Substitutions in an antibody Fv against a nitroreductase family protein

The target is a nitroreductase/quinone reductase family protein from Actinomycetes. The site combines a hydrophobic patch with exposed strands and charged loops.

Target sequence: MWARVFATGRTPWPVATLEVIGRKSGKPVRLPIIIADLEGERYLVSMLGEDTNWVRNVRAAEHRAVLLQRDRTAVRLDEVPVAHRAPIIKRYCKVATSGRVHIPVDPNAPIAAFEAIATGYPVFRIVPQA

Starting Fv: VH: QVQLVQSGAEVKKPGSSVKVSCKASGGTFSRNTINWVRQAPGQGLEWMGGIIPIFDYANYAQKFQGRVTITADKSTSTAYMELSSLRSEDTAVYYCARIYSFDEDPIYGMDVWGQGTTVTVSS VL: QSVLTQPPSASGTPGQRVTISCSGSSSNIGRGYVNWYQQLPGTAPKLLIYDNDERPSGVPDRFSGSKSGTSASLAISGLQSEDEADYYCAADPDGPYTEVFGGGIKLTVL

The predicted pose of the binder on its target:
Amino acid sequence: MWARVFATGRTPWPVATLEVIGRKSGKPVRLPIIIADLEGERYLVSMLGEDTNWVRNVRAAEHRAVLLQRDRTAVRLDEVPVAHRAPIIKRYCKVATSGRVHIPVDPNAPIAAFEAIATGYPVFRIVPQA
Amino acid sequence: QVQLVQSGAEVKKPGSSVKVSCKASGGTFSRNTINWVRQAPGQGLEWMGGIIPIFDYANYAQKFQGRVTITADKSTSTAYMELSSLRSEDTAVYYCARIYSFDEDPIYGMDVWGQGTTVTVSS
Amino acid sequence: QSVLTQPPSASGTPGQRVTISCSGSSSNIGRGYVNWYQQLPGTAPKLLIYDNDERPSGVPDRFSGSKSGTSASLAISGLQSEDEADYYCAADPDGPYTEVFGGGIKLTVL
Repeated sequence: MWARVFATGRTPWPVATLEVIGRKSGKPVRLPIIIADLEGERYLVSMLGEDTNWVRNVRAAEHRAVLLQRDRTAVRLDEVPVAHRAPIIKRYCKVATSGRVHIPVDPNAPIAAFEAIATGYPVFRIVPQA
Repeated sequence: QVQLVQSGAEVKKPGSSVKVSCKASGGTFSRNTINWVRQAPGQGLEWMGGIIPIFDYANYAQKFQGRVTITADKSTSTAYMELSSLRSEDTAVYYCARIYSFDEDPIYGMDVWGQGTTVTVSS
Repeated sequence: QSVLTQPPSASGTPGQRVTISCSGSSSNIGRGYVNWYQQLPGTAPKLLIYDNDERPSGVPDRFSGSKSGTSASLAISGLQSEDEADYYCAADPDGPYTEVFGGGIKLTVL
């Protein structure tokens, strides 16, 4: 089913489907999402900021969601405190080519540049739930 | 309100390539997924692959891996499908279609289709 | 070689109800959502039903979809001559950026 092709020379492995209950509809809402990996942990970053539907839905759903890659995995999405976001946002910018367009920091910039904008970009740690 | 307009019909020789364009208007191109579906004469619909322009991520049906390349140009709101090493059995109408899944209440099907591009492969 | 199986044809008379079937497996219909497309001769397909039973704006309520286990159905009530078309089921087992189509079914309105 999942046939991955490197059409642009980028690995497609970080793309998954996030499914979360819509806060207004009460129905599952599905969207493609990029997973950033750092030091053995996996993260989601909202490159369009705080005011996006999926972030609002996650917060309304008590941080519960489903991640679809090859398998469906129930997950908890723990918000990362602002003070710890910068390394994750930097990693996200290296994994997600289009993230650079919406996050106004050069991926090779010093960490302080990411600290300066960290409040604007929610970060969630992916915690599998059995 | 979203419209997809495709490039015109093409006649190609076996072994060559074809690149079909799909220009979007009246919407937010980068947040759509743009899919390519072909239909040979008298045959059913066949999904070839698609692209998520905001991620610059293309995915392909296994049958077409190695021969198809799907790209997007966000600045012109245009997706492209290039099929190489053409054979007579690649004669078909090629459609682009969008799925819009970044909304609060999305439609999870191909709700907007291009007009189709006829590609004829003959020697 | 479609992984979703549809009968090759069906027929009905004006005013009748017709049910069109689609059979799949646990790897497609069983884990995902089913869409239905109508294709009139010489035209691009049109989305009739998404997410098993949702109608997009502009699709009459005489079209309805359902899913049970690894099978899906499209029902057309009050059949009209303009409903003569090919109908395709499709599934999106991994998310809204892929599709798996059935082989299609030709509906004739007698």

The structures and binding effects described here are all predicted, not measured. Numbering is sequential along each chain; binder residues are marked VH or VL, and unmarked residues belong to the target.

Initially, VH Ile52, VH Ile54 and VH Phe55 in CDR-H2 cover the hydrophobic patch around target Pro32 and Met47. CDR-H3 and the VL loops surround target Arg30. Each mutant is built on the running best and compared with it.

1. Changing VH tyrosine 57 to isoleucine, VL aspartate 94 to asparagine and VL proline 96 to valine gives a mutant superior by the score. VH Ile57 keeps the contact with target Val15 while exchanging Trp2 and Pro12 for Trp13 and Ile34. In CDR-L3, VL Asn94 retains a backbone hydrogen bond to target Thr17, and VL Val96 extends packing from Arg30 to Leu31 and Pro32. Better hydrophobic fit may outweigh the lost salt bridge between VL Asp92 and target Arg30, though no substitution is isolated. All three carry forward.

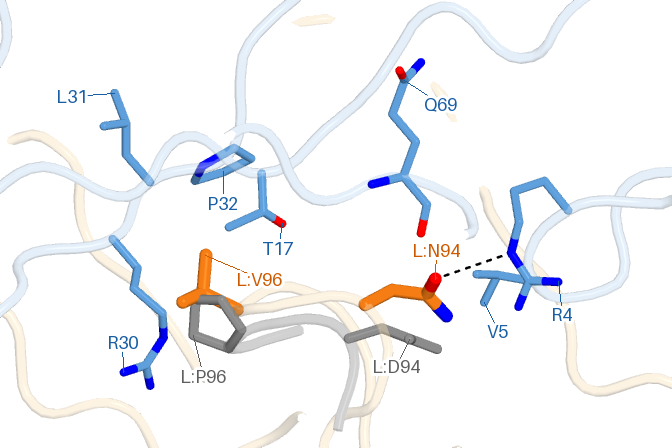
VL aspartate 94 to asparagine and VL proline 96 to valine near target Thr17, Arg30 and Pro32, with old side chains gray, new ones orange and target residues blue. Only one of the repeated predictions is pictured each time, with dashes for its possible hydrogen bonds; a bond that most other predictions lack is treated as absent in the text.

2. VH phenylalanine 102 to aspartate, VH tyrosine 108 to asparagine and VL tyrosine 97 to phenylalanine are together superior by the score. VH Asp102 gives up packing against target Leu31 and Pro32, and VL Phe97 leaves Pro32 to graze Val15. In CDR-H3, VH Asn108 still lies against target Arg30, but hydrogen-bonds to the backbone of Pro28 instead of Arg30. These contacts do not readily explain the gain. This mutant becomes the running best.

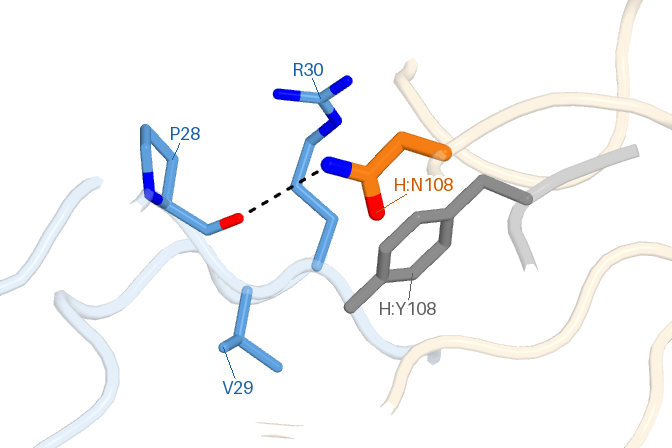
VH tyrosine 108 to asparagine beside target Pro28, Val29 and Arg30.

3. With VH phenylalanine 55 to valine, VH serine 101 to glutamine and VH aspartate 103 to histidine, the design is far inferior by the score. VH Phe55 spans target Pro32, Ile33, Ile34 and Met47, whereas valine reaches only Ile34. VH Gln101 trades a hydrogen bond to the Arg30 backbone for packing against Leu31 and Pro32. VH His103 loses the salt bridge to target Arg23 and hydrogen bonds to Ser25. Both the hydrophobic and the polar losses could contribute.

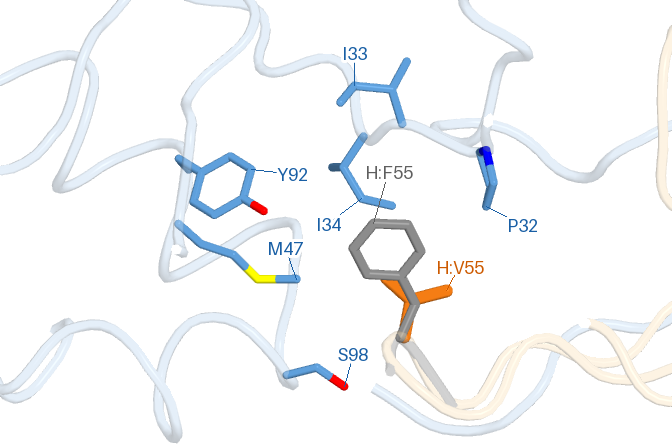
VH phenylalanine 55 to valine among target Pro32, Ile33, Ile34 and Met47.

4. VH aspartate 105 to histidine, alone, is superior by the score. The aspartate only brushes target Ser25 and Lys27, and histidine finds no lasting partner. Nearby, however, VH Asp103 gains packing against target Gly22 and hydrogen bonds to the backbones of Arg23 and Lys24. The benefit may be indirect, with CDR-H3 settling better against this loop despite lost packing at target Val29 and Thr17. The substitution is kept.

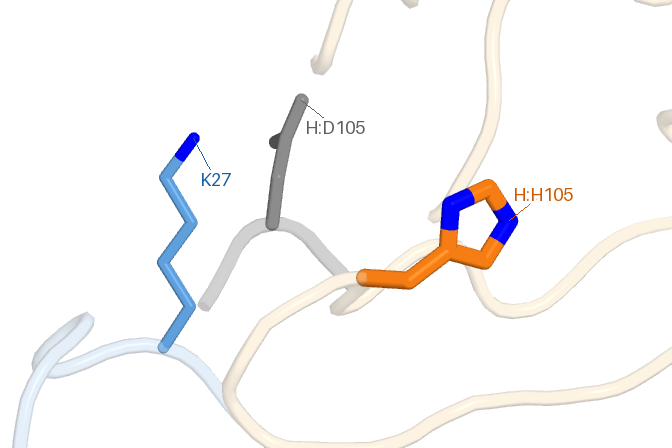
VH aspartate 105 to histidine near target Lys27.

5. Combining VH serine 101 to histidine, VL arginine 31 to glycine and VL valine 96 to phenylalanine proves inferior by the score. VH His101 adds a hydrogen bond to the target Arg30 backbone, and both new rings add packing. VL Gly31, however, forfeits arginine's salt bridge to target Asp71 and hydrogen bond to the Arg70 backbone. VH Asp103 also loses its newly gained contacts. The extra packing apparently fails to compensate.

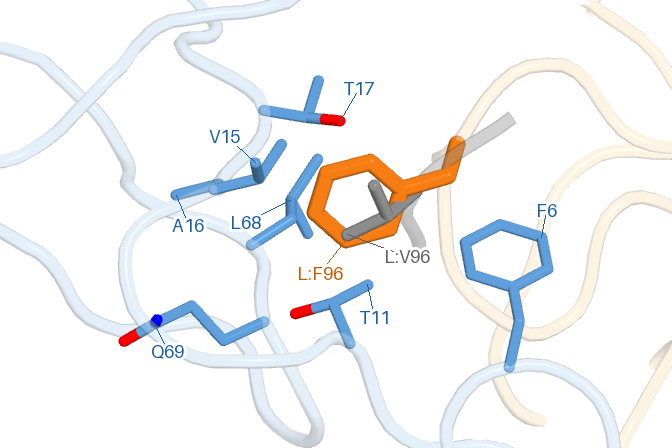
VL valine 96 to phenylalanine near target Phe6, Thr11, Val15, Ala16 and Gln69.

6. The mutant carrying VH alanine 58 to tyrosine, VH aspartate 102 to leucine and VL tyrosine 33 to histidine is far inferior by the score. VH Tyr58 newly reaches target Met1 and Ala3, while VH Leu102 makes no stable contact. In CDR-L1, VL His33 hydrogen-bonds to target Arg30 but loses tyrosine's bonds to Glu19 and Arg72, perhaps because it is shorter. The Fv also shifts on the target, making blame hard to assign.

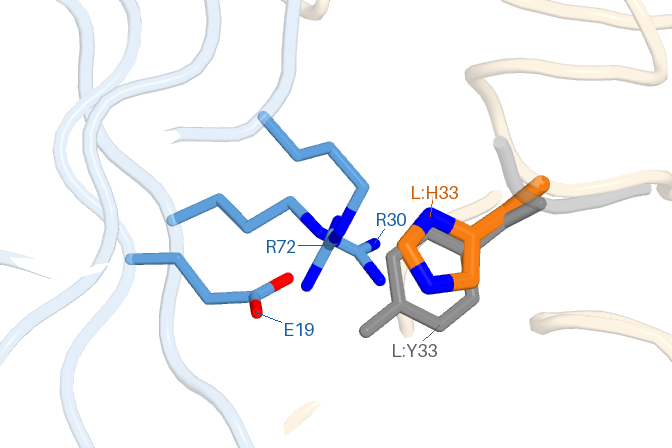
VL tyrosine 33 to histidine with target Glu19, Arg30 and Arg72.

7. VH asparagine 108 to methionine, VL tyrosine 33 to phenylalanine and VL valine 96 to proline leave the design far inferior by the score. In the running best, VH Asn108 hydrogen-bonds to the backbones of both target Pro28 and Arg30; methionine keeps only the packing. VL Phe33, lacking the hydroxyl, loses target Glu19 and Arg72. VL Pro96, like the valine, makes only glancing contact. The missing hydrogen bonds are a plausible cause.

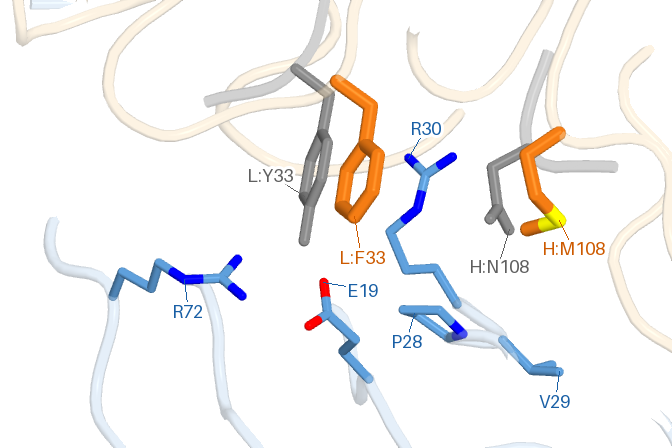
VL tyrosine 33 to phenylalanine and VH asparagine 108 to methionine around target Glu19, Pro28, Arg30 and Arg72.

8. By itself, VH asparagine 108 to leucine is far inferior by the score. Leucine is similar in size and still rests against target Arg30, but its side chain cannot hydrogen-bond to the strand's backbone. The Fv moves, and VH Ile54 loses its bond to target Ser98. This isolates the position and suggests that the amide helps anchor the whole interface.

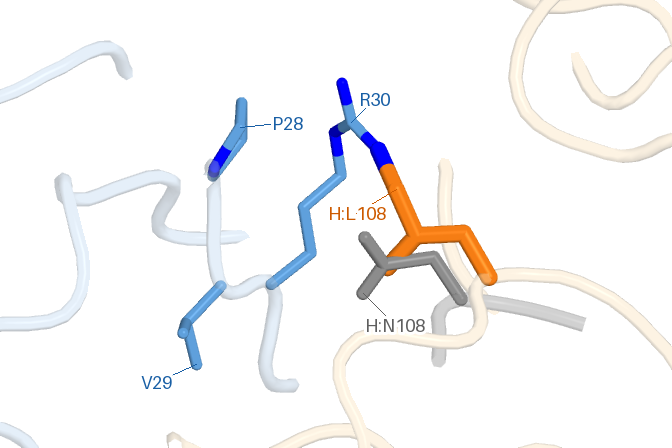
VH asparagine 108 to leucine beside target Pro28, Val29 and Arg30.

9. VH isoleucine 57 to leucine is about level by the score. Packing against target Val15 gives way to light contact with Trp13, Val15 and Ile34. This part of the hydrophobic patch seems to accept either shape, and isoleucine stays.

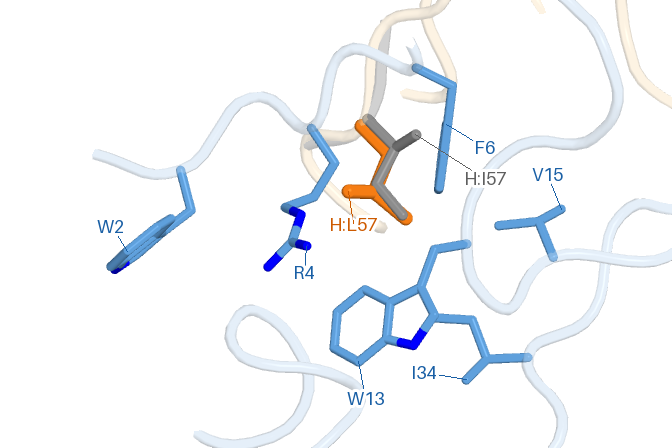
VH isoleucine 57 to leucine near target Trp13, Val15 and Ile34.

10. Reverting VL phenylalanine 97 to tyrosine leaves the score essentially unchanged. Tyrosine turns a faint contact with target Val15 into a hydrogen bond to its backbone, while VL Arg31 loses the salt bridge to target Asp71. The effects may cancel, and phenylalanine is retained.

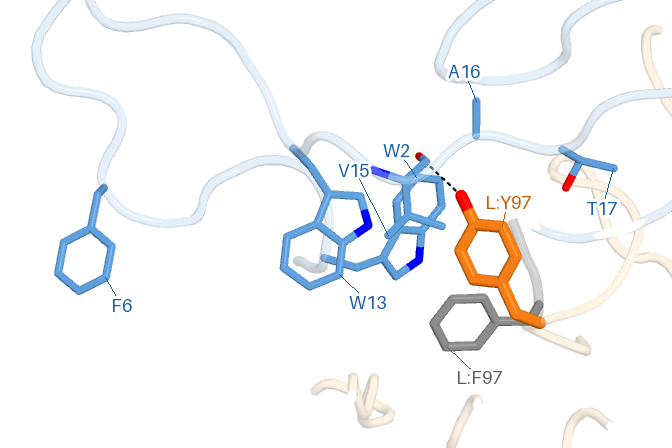
VL phenylalanine 97 to tyrosine near target Val15, Ala16 and Thr17.

11. VL valine 96 to phenylalanine, now alone, is comparable by the score and is not kept. The ring packs against target Thr11, Val15 and Ala16, where valine's contact is marginal, but VL Tyr33 loses packing against target Arg72. This suggests that the decline in mutant 5 involves its other substitutions.

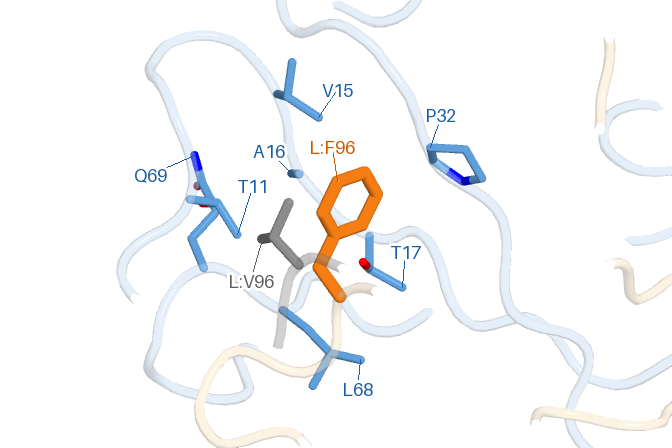
VL valine 96 to phenylalanine beside target Thr11, Val15 and Ala16.

12. Together, VH threonine 33 to methionine, VH aspartate 102 to serine and VL aspartate 51 to glutamate are inferior by the score. VH Met33 makes fuller contact with target Pro32, and VH Ser102 remains peripheral. In CDR-L2, VL Glu51 preserves the salt bridge to target Arg30, but its longer side chain brings negative charge close to Glu19. Repulsion there may explain the cost.

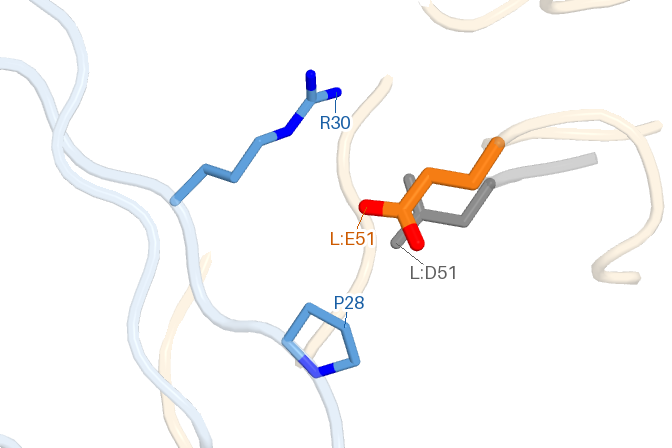
VL aspartate 51 to glutamate with target Pro28 and Arg30.

13. VH asparagine 108 to aspartate, VL tyrosine 33 to threonine and VL tyrosine 50 to arginine yield a mutant far inferior by the score. VH Asp108 gains a salt bridge to target Arg30 but loses the backbone hydrogen bonds, as expected if those need a donor. VL Thr33 no longer reaches target Glu19 or Arg72, and the framework residue VL Arg50 finds no partner. The Fv shifts, and the new charge pair appears a poor exchange.

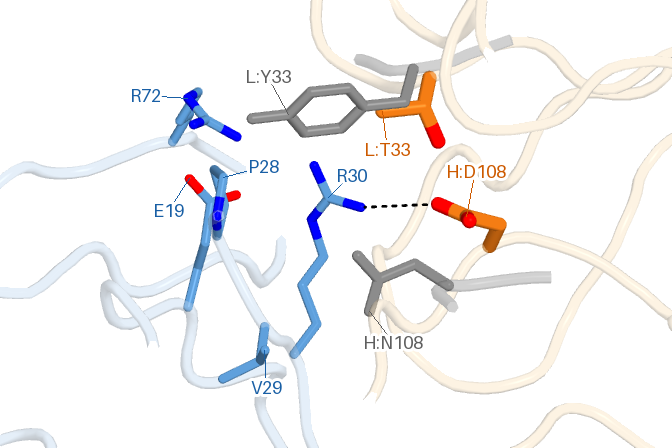
VL tyrosine 33 to threonine and VH asparagine 108 to aspartate around target Glu19, Pro28, Arg30 and Arg72.

14. Changing VH phenylalanine 55 to asparagine, VH aspartate 102 to lysine and VH glutamate 104 to leucine is far inferior by the score. Small, polar VH Asn55 abandons the hydrophobic patch except for a brush with target Met47. VH Leu104 swaps a salt bridge to target Lys24 for packing against Leu31, VH Lys102 only grazes Asn53, and the Fv repositions. As in mutant 3, losing the ring probably matters, though it is not isolated.

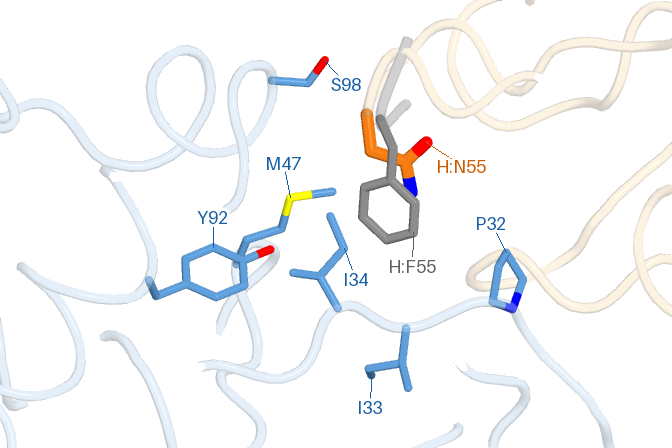
VH phenylalanine 55 to asparagine among target Pro32, Ile33, Ile34 and Met47.

15. With VH asparagine 108 to valine, VL arginine 31 to aspartate and VL tyrosine 33 to glutamate, the result is far inferior by the score. VH Val108 disengages, and VL Asp31 loses target Arg70 and Asp71. VL Glu33 pairs with target Arg30 but gives up Glu19 and Arg72, and the Fv is displaced. Again, extra charge near Arg30 seems unable to replace specific hydrogen bonds.

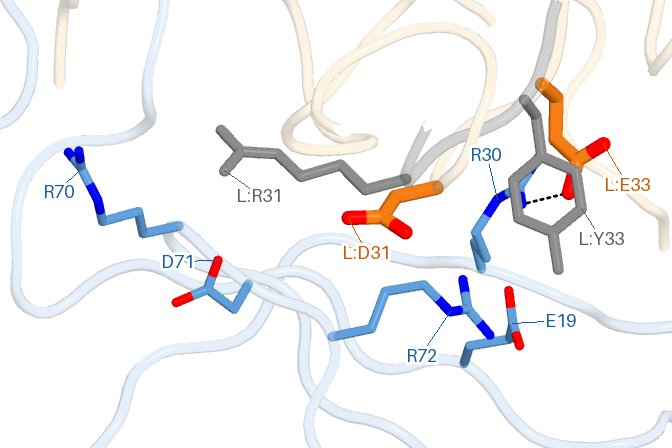
VL tyrosine 33 to glutamate and VL arginine 31 to aspartate near target Glu19, Arg30, Arg70, Asp71 and Arg72.

The overall best is mutant 4, which is far superior to the start by the score and has a confidently predicted interface. It carries VH Ile57, VH Asp102, VH His105, VH Asn108, VL Asn94, VL Val96 and VL Phe97.

Final Fv: VH: QVQLVQSGAEVKKPGSSVKVSCKASGGTFSRNTINWVRQAPGQGLEWMGGIIPIFDIANYAQKFQGRVTITADKSTSTAYMELSSLRSEDTAVYYCARIYSDDEHPINGMDVWGQGTTVTVSS VL: QSVLTQPPSASGTPGQRVTISCSGSSSNIGRGYVNWYQQLPGTAPKLLIYDNDERPSGVPDRFSGSKSGTSASLAISGLQSEDEADYYCAADPNGVFTEVFGGGIKLTVL

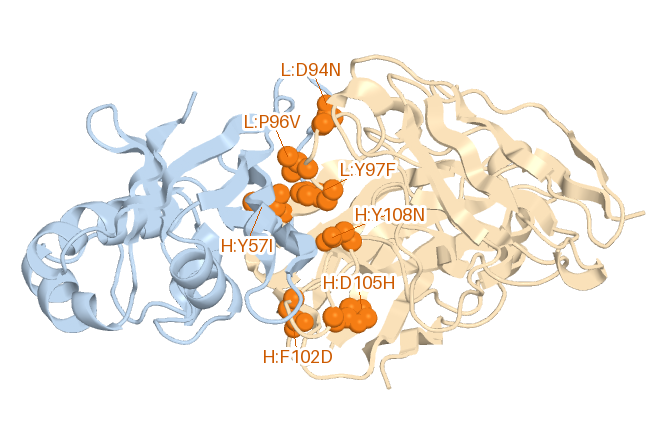
The final complex, with the target pale blue, the binder pale orange and side chains that differ from the start as orange spheres.

The predictions favor hydrophobic side chains over target Pro32 to Ile34, Met47 and Leu48, with an aromatic ring at VH 55 alongside isoleucines at VH 52 and VH 54. Around target Arg30, they favor precisely placed polar groups: asparagine at VH 108 for the backbone, tyrosine at VL 33 for Glu19 and Arg72, and a short acid at VL 51. Of these, only VH 108 is tested alone. Complementary charges complete the modelled interface, pairing VH Asp103, VH Glu104 and VL Glu54 with target Arg23, Lys24 and Lys27, and VL Arg31 with target Asp71.

VH 57, VL 96 and VL 97 tolerate the single substitutions tried. The predictions argue against shrinking VH Phe55, crowding target Glu19 with negative charge, or trading the hydrogen bonds of VH Asn108 and VL Tyr33 for hydrophobic contact or another salt bridge.